The target is a DUF3006 domain-containing protein from Methanobacteriales, or possibly one domain of it: MLYDMRLPPGITHTTMAEIIDEYKVELIQTDDGPVLRGELEELERARERILESIRKRIEELENPGSMEK

Our starting binder is an antibody Fv: VH: QVQLVQSGAEVKKPGASVKVSCKAFGYTFTDSSLHWVRQAPGQGLEWVGWISPKSGDTNYAQKFQGRVTMTRDTSISTAYMELSRLRSDDTAVYYCARYSHSDPPGNIWGQGTMVTVSS VL: DIQMTQSPSSVSASVGDRVTIACRASESINDFLNWYQQRPGKAPQLLIYAASTLQSGVPSRFSGSGSGTDFTLTINSLQPEDFATYYCQQSIKRPRTFGGGTKLEIK

The site centres on a target helix running from His13 to Glu22, followed by a short loop and a strand. Antibody residues carry H: for the heavy chain or L: for the light, numbered sequentially along each chain, and target residues have no prefix.

At the outset, Asp21 is surrounded: H:His35 hydrogen-bonds to its side chain, H:Trp50 to its backbone, and L:Arg96 forms a salt bridge with it. Nearby, L:Phe32 lies against His13, Met16, Ala17 and Leu27. Every structure we discuss, and every verdict on whether a mutation helps, hurts or leaves binding alone, is computed rather than measured.

## Trial 1: The heavy-chain loops

We begin with H:Ser33 to Asn, H:Lys54 to Glu and H:Asp103 to Leu. Together they are expected to reduce affinity sharply. The original serine and lysine only graze the target, while H:Asp103 rests against Met67, near the like charge of Glu60. Removing that repulsion sounds attractive, but the variant cannot be placed reliably on the target, so we have no new contacts to tell us which mutation is responsible.

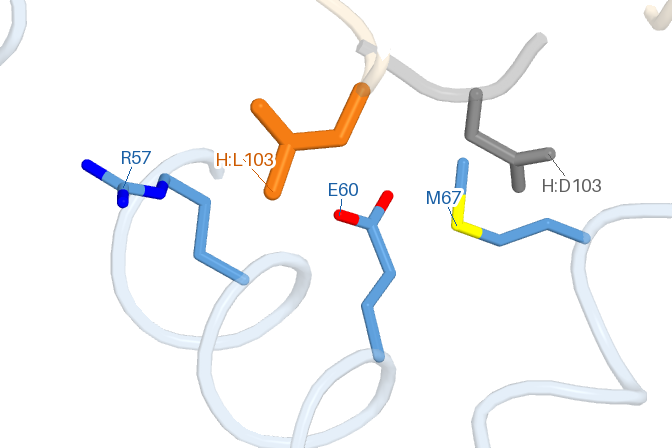
H:Asp103 to Leu is overlaid on the earlier pose, with the old side chain gray, the new one orange, and target residues Arg57, Glu60 and Met67 blue. The close-ups each come from a single predicted structure, whose polar contacts are dashed; a bond that most other predictions lack is treated as absent in the text.

## Trial 2: CDR-H3 and CDR-L3

Next come H:Tyr99 to Trp, L:Arg94 to Ser and L:Arg96 to Gln, which are predicted to destabilize the complex severely. H:Tyr99 only brushes Glu18, but L:Arg94 hydrogen-bonds to the backbone of Ile20 and Tyr23, and L:Arg96 pairs with Asp21. Again, no dependable pose emerges. Losing the reach and charge of both arginines is a plausible cause, though the bulkier tryptophan may contribute.

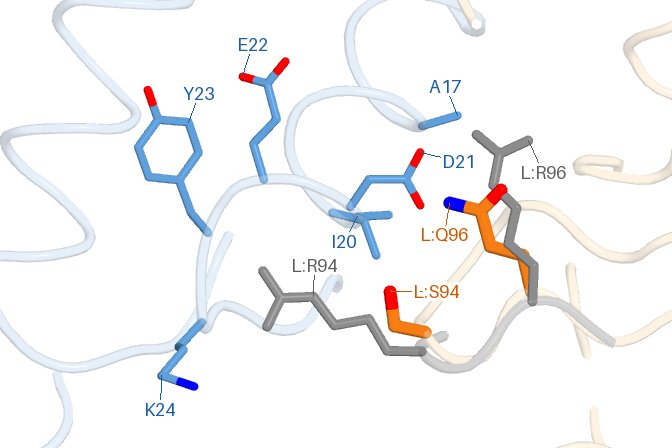
L:Arg94 to Ser and L:Arg96 to Gln are overlaid on the earlier pose near Ile20, Asp21 and Tyr23.

## Trial 3: Heavy positions 33 and 54

Still working from the starting design, we try H:Ser33 to Gly and H:Lys54 to Arg. This pair is expected to enhance affinity. The antibody shifts, and the arginine lies against Tyr23 and forms a salt bridge with Glu42, despite the nearby positive charge of Arg45. H:Trp50 gains contact with Tyr23 and Lys24, and H:Asp57 with Lys24. Glycine, which just brushes Asp21 and Glu22, may make room for the shift, but we cannot separate the two contributions. This variant becomes the current lead.

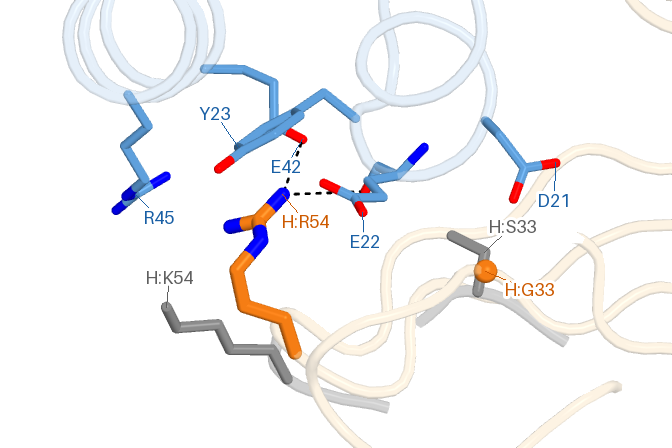
H:Lys54 to Arg and H:Ser33 to Gly appear near Asp21, Glu22, Tyr23, Glu42 and Arg45, with the old binder overlaid on the new pose.

## Trial 4: Heavy positions 50 and 102

With H:Trp50 to Asn and H:Ser102 to Asn, the prediction is a less stable complex. Asparagine at H:50 keeps the hydrogen bond to the Asp21 backbone but loses the ring's packing against Tyr23 and Lys24. At H:102, a backbone hydrogen bond to Glu18 disappears. The pose also moves, creating salt bridges elsewhere but separating H:Arg54 from Tyr23 and Glu42. This suggests that tryptophan's broad surface matters alongside its hydrogen bond.

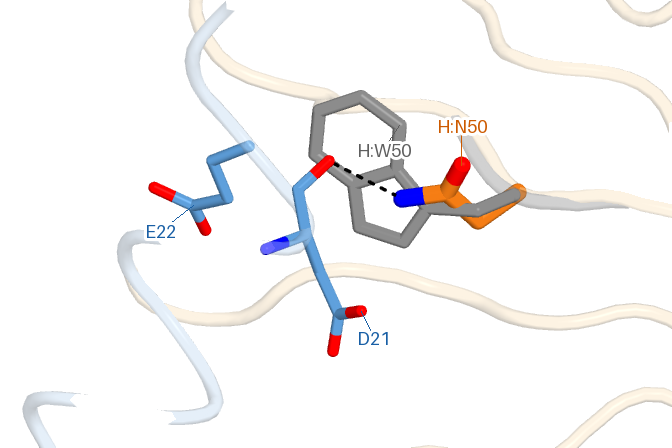
H:Trp50 to Asn is shown beside Asp21 and Glu22, with the old binder overlaid on the new pose.

## Trial 5: Heavy position 100

A single mutation in CDR-H3, H:Ser100 to Tyr, is predicted to stabilize the complex. Neither residue makes a persistent contact with the target, so the contacts do not explain this. Perhaps the larger side chain helps shape the loop. The tyrosine joins the current lead.

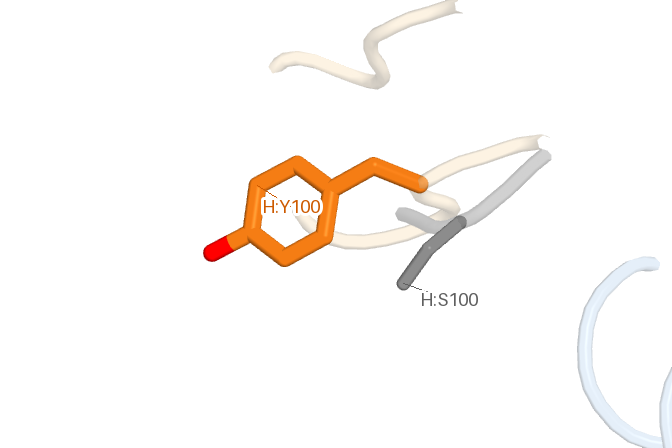
H:Ser100 to Tyr is shown with no target residue close enough to draw.

## Trial 6: Heavy positions 54 and 101

Now we combine H:Arg54 to Lys with H:His101 to Pro, and expected affinity falls steeply. Lysine hydrogen-bonds to Tyr23 but lacks the salt bridge to Glu42. Proline gives up histidine's packing against Glu18 and only grazes Ala17. It also restricts the backbone, which could distort CDR-H3. Either mutation may contribute, and we keep neither.

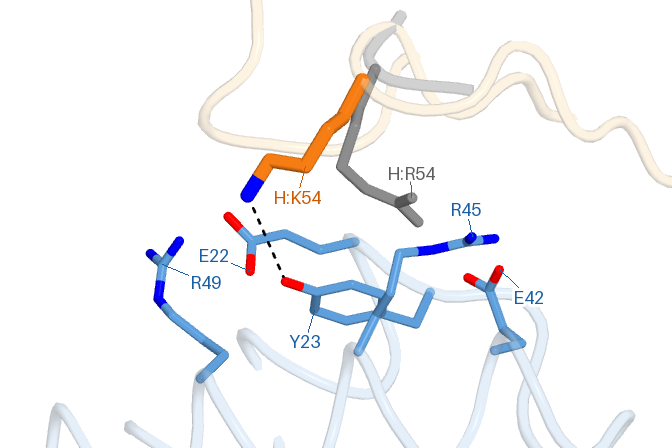
H:Arg54 to Lys is shown among Glu22, Tyr23, Glu42, Arg45 and Arg49.

## Trial 7: Heavy position 101

What about H:His101 to Phe on its own? It is predicted to destabilize the complex greatly. Histidine sits against Glu18, whereas phenylalanine hardly reaches it. An aromatic ring alone is evidently not enough, and a wholly nonpolar one may be a poor neighbour for this acidic stretch of helix.

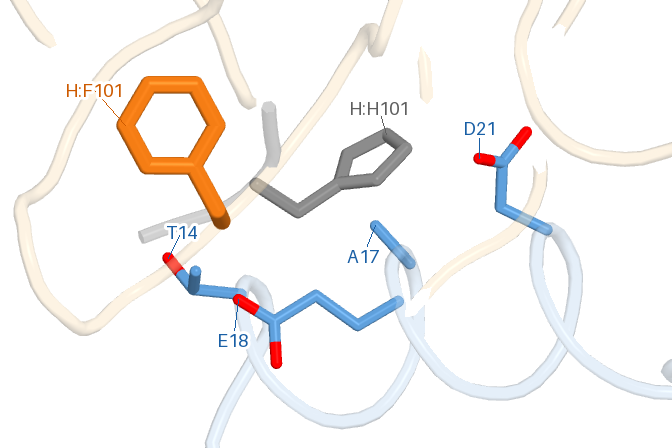
H:His101 to Phe is shown beside Thr14, Ala17, Glu18 and Asp21.

## Trial 8: Rings in both chains

Here the mutations are H:His35 to Asn, H:Trp50 to Met and L:Phe32 to Met. A large reduction in affinity is expected. In the current lead, the two heavy-chain residues hydrogen-bond to Asp21, while L:Phe32 covers His13, Met16, Ala17, Ile20 and Leu27. Flexible methionines may be poor substitutes for flat, rigid rings, but with no trustworthy pose for the variant, that remains an inference.

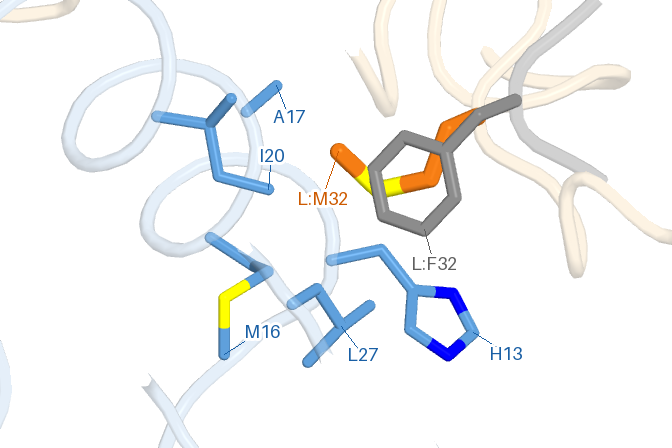
L:Phe32 to Met is shown with His13, Met16, Ala17, Ile20 and Leu27.

## Trial 9: Back to heavy position 101

Changing H:His101 to Val is expected to reduce affinity. Valine still rests against Glu18, so the contacts give no clear explanation. As with phenylalanine, the loss of histidine's polarity or shape may matter. Histidine stays.

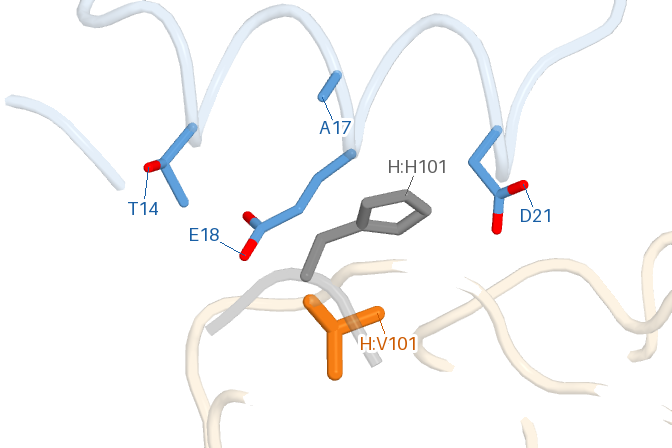
H:His101 to Val is shown beside Thr14, Ala17, Glu18 and Asp21.

## Trial 10: CDR-H1, CDR-H3 and CDR-L1

We turn to H:Asp31 to Lys, H:Ser102 to Arg and L:Asn30 to Leu. The combination is predicted to stabilize the complex. Where serine only skimmed Thr14 and Glu18, arginine lies along both, hydrogen-bonds to Thr15, and engages Glu18 through a salt bridge and a backbone hydrogen bond. A long, positive side chain seems to suit this acidic surface, even with Arg49 close by.

Meanwhile, L:Leu30 settles against Gln29, which also gains a hydrogen bond from the backbone of L:Ser28. H:Lys31 merely brushes Glu22. We cannot credit any one mutation, and all three enter the current lead.

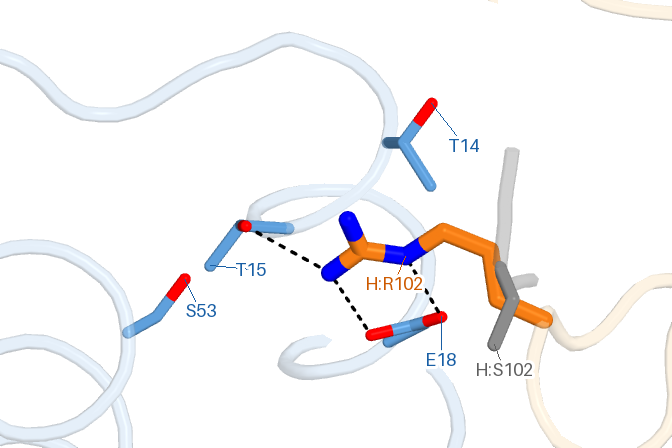
H:Ser102 to Arg is shown with Thr14, Thr15, Glu18 and Ser53.

## Trial 11: CDR-H1 and CDR-L1

Pairing H:Gly33 to Asn with L:Asp31 to Ser is expected to reduce affinity substantially. Glycine's backbone hydrogen-bonds to Asp21. Asparagine bonds to the Asp21 backbone and adds contact with Glu22, but H:Trp50 loses its own bond to Asp21 and its packing against Tyr23 and Lys24. The added side chain may be crowding the tryptophan out. On the light chain, serine loses aspartate's hydrogen bond to His13, giving us a second possible cause.

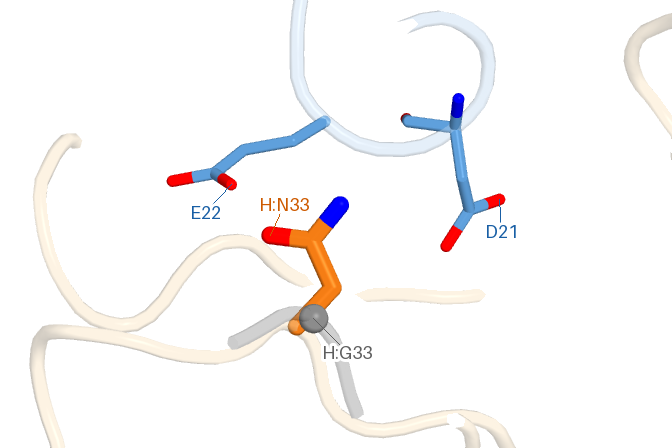
H:Gly33 to Asn appears beside Asp21 and Glu22, with the old binder overlaid on the new pose.

## Trial 12: Heavy positions 54 and 102

For H:Arg54 to Lys with H:Arg102 to Thr, the prediction is destabilization. Lysine makes no lasting contact where arginine reached the Glu22 backbone, Tyr23 and Glu42. Threonine still hydrogen-bonds to Glu18, but the salt bridge and the contacts with Thr14 and Thr15 are gone. Those losses may contribute, although they do not establish that either arginine is essential. The current lead stands.

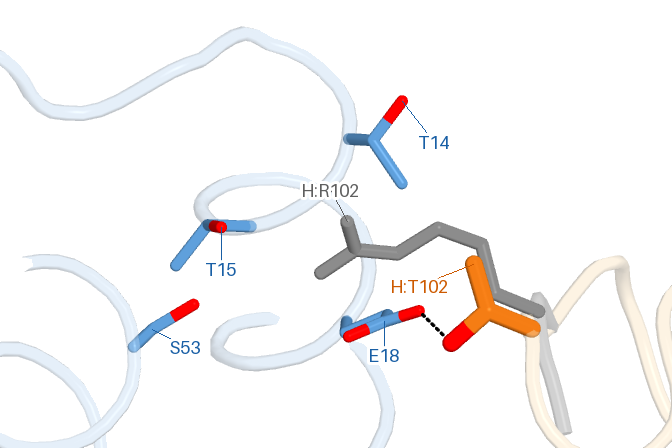
H:Arg102 to Thr is shown with Thr14, Thr15, Glu18 and Ser53.

## Trial 13: CDR-H3, CDR-L1 and CDR-L3

Taken together, H:Tyr100 to Ala, L:Leu30 to Pro and L:Ile92 to Leu leave predicted affinity about the same. Leucine at L:92 meets Leu27 just as isoleucine does. Proline only grazes Gln29, and alanine loses tyrosine's faint contact with Thr14. Hydrogen bonds to Gln29 and Thr15 disappear, perhaps offset by new packing of H:His101 against Thr14 and H:Arg102 against Arg49. So the tyrosine is replaceable in this combination, but we carry nothing forward.

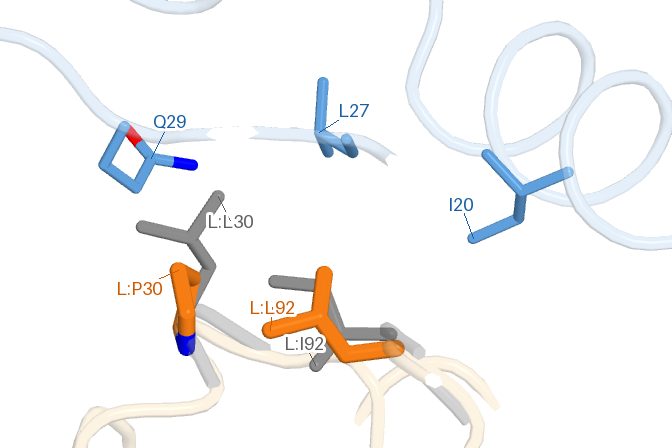
L:Ile92 to Leu and L:Leu30 to Pro are shown near Ile20, Leu27 and Gln29.

## Trial 14: Heavy positions 59 and 101

Next are H:Asn59 to Gln and H:His101 to Tyr. The complex is predicted to be about as stable as before. Either amide at H:59 only brushes Lys24. Tyrosine spreads across Thr14, Ala17, Glu18 and Asp21, and H:Arg102 gains a salt bridge to Glu22. Against that, hydrogen bonds from H:Arg102 to Thr15 and from L:Arg96 to the Ile20 backbone are lost.

Tyrosine's hydroxyl might explain why it fares better than phenylalanine, though the surrounding sequence differs too. The current lead is unchanged.

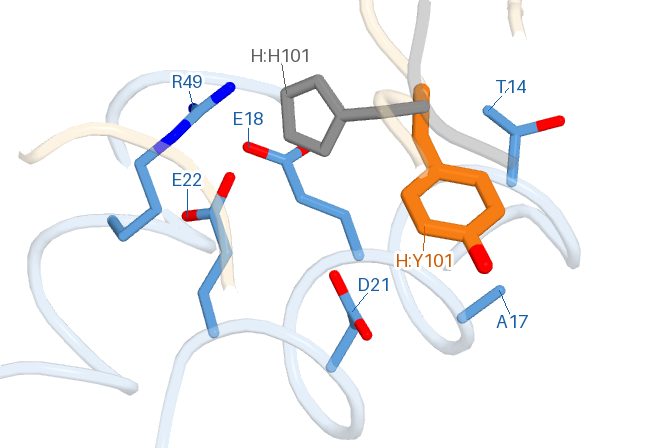
H:His101 to Tyr is shown with Thr14, Ala17, Glu18, Asp21, Glu22 and Arg49.

## Trial 15: Heavy positions 54, 102 and 105

The mutations H:Arg54 to Lys, H:Arg102 to Ser and H:Pro105 to Asp are expected to leave affinity roughly unchanged. Lysine just grazes Tyr23, serine retains only a hydrogen bond to Glu18, and neither residue at H:105 holds a target contact. H:Trp50 gains packing against Asp21 and L:Asp31 against His13, while L:Arg96 loses its bond to Ile20.

Compare trial 12, where replacing the same arginines lowers predicted affinity. Serine may fit better than threonine, or H:Asp105 may adjust the loop, but the contacts do not settle it. We keep the current lead.

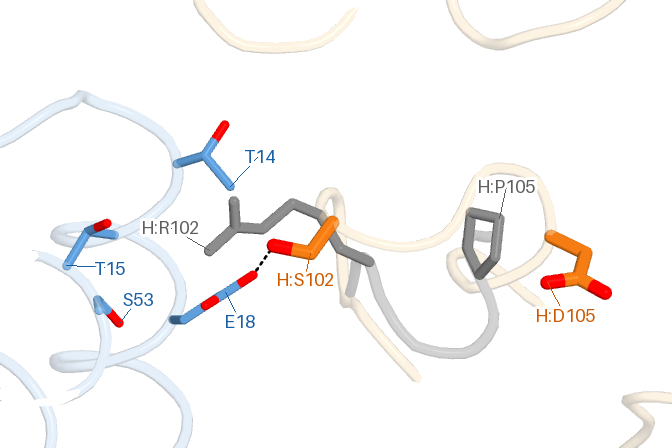
H:Arg102 to Ser and H:Pro105 to Asp are shown with Thr14, Thr15, Glu18 and Ser53.

## What this target wants

The best design overall comes from trial 10: VH: QVQLVQSGAEVKKPGASVKVSCKAFGYTFTKSGLHWVRQAPGQGLEWVGWISPRSGDTNYAQKFQGRVTMTRDTSISTAYMELSRLRSDDTAVYYCARYYHRDPPGNIWGQGTMVTVSS VL: DIQMTQSPSSVSASVGDRVTIACRASESILDFLNWYQQRPGKAPQLLIYAASTLQSGVPSRFSGSGSGTDFTLTINSLQPEDFATYYCQQSIKRPRTFGGGTKLEIK

It carries H:Asp31 to Lys, H:Ser33 to Gly, H:Lys54 to Arg, H:Ser100 to Tyr, H:Ser102 to Arg and L:Asn30 to Leu. Together these are expected to enhance affinity greatly over the start, with moderate confidence in the modelled interface.

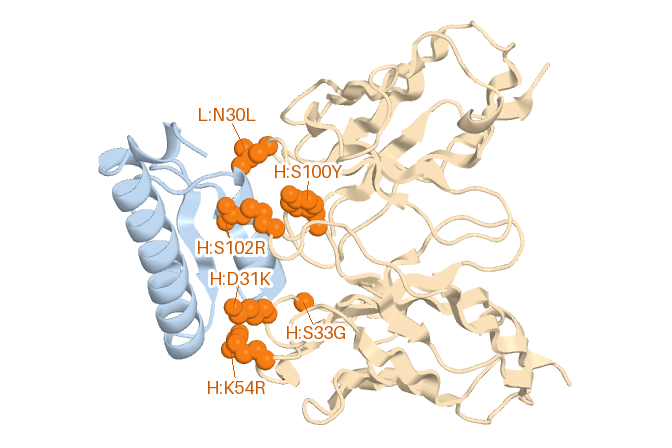
The whole final complex shows the target in pale blue, the antibody in pale orange, and side chains that differ from the start as orange spheres.

The predictions favor a binder that surrounds Asp21 with hydrogen bonds and positive charge, through H:His35, H:Trp50 and L:Arg96, while L:Arg94 holds the neighbouring backbone. They favor glycine at H:33 and broad rings on either side: H:Trp50 against Tyr23 and Lys24, and L:Phe32 on the largely hydrophobic patch around Met16, Ile20 and Leu27.

Around that core, they favor arginines at H:54 and H:102, facing Glu42 and Glu18, although one combination replaces both without predicted cost. H:101 appears to suit a ring with a polar group, and L:31 a hydrogen-bond partner for His13. H:100, L:30 and L:92 show some tolerance.

The predictions argue against wholly nonpolar residues at H:101, and against combinations that put asparagine at H:33, remove the central rings or replace the CDR-L3 arginines. Most of those warnings come from grouped mutations, so they apply more firmly to the combinations than to any single residue.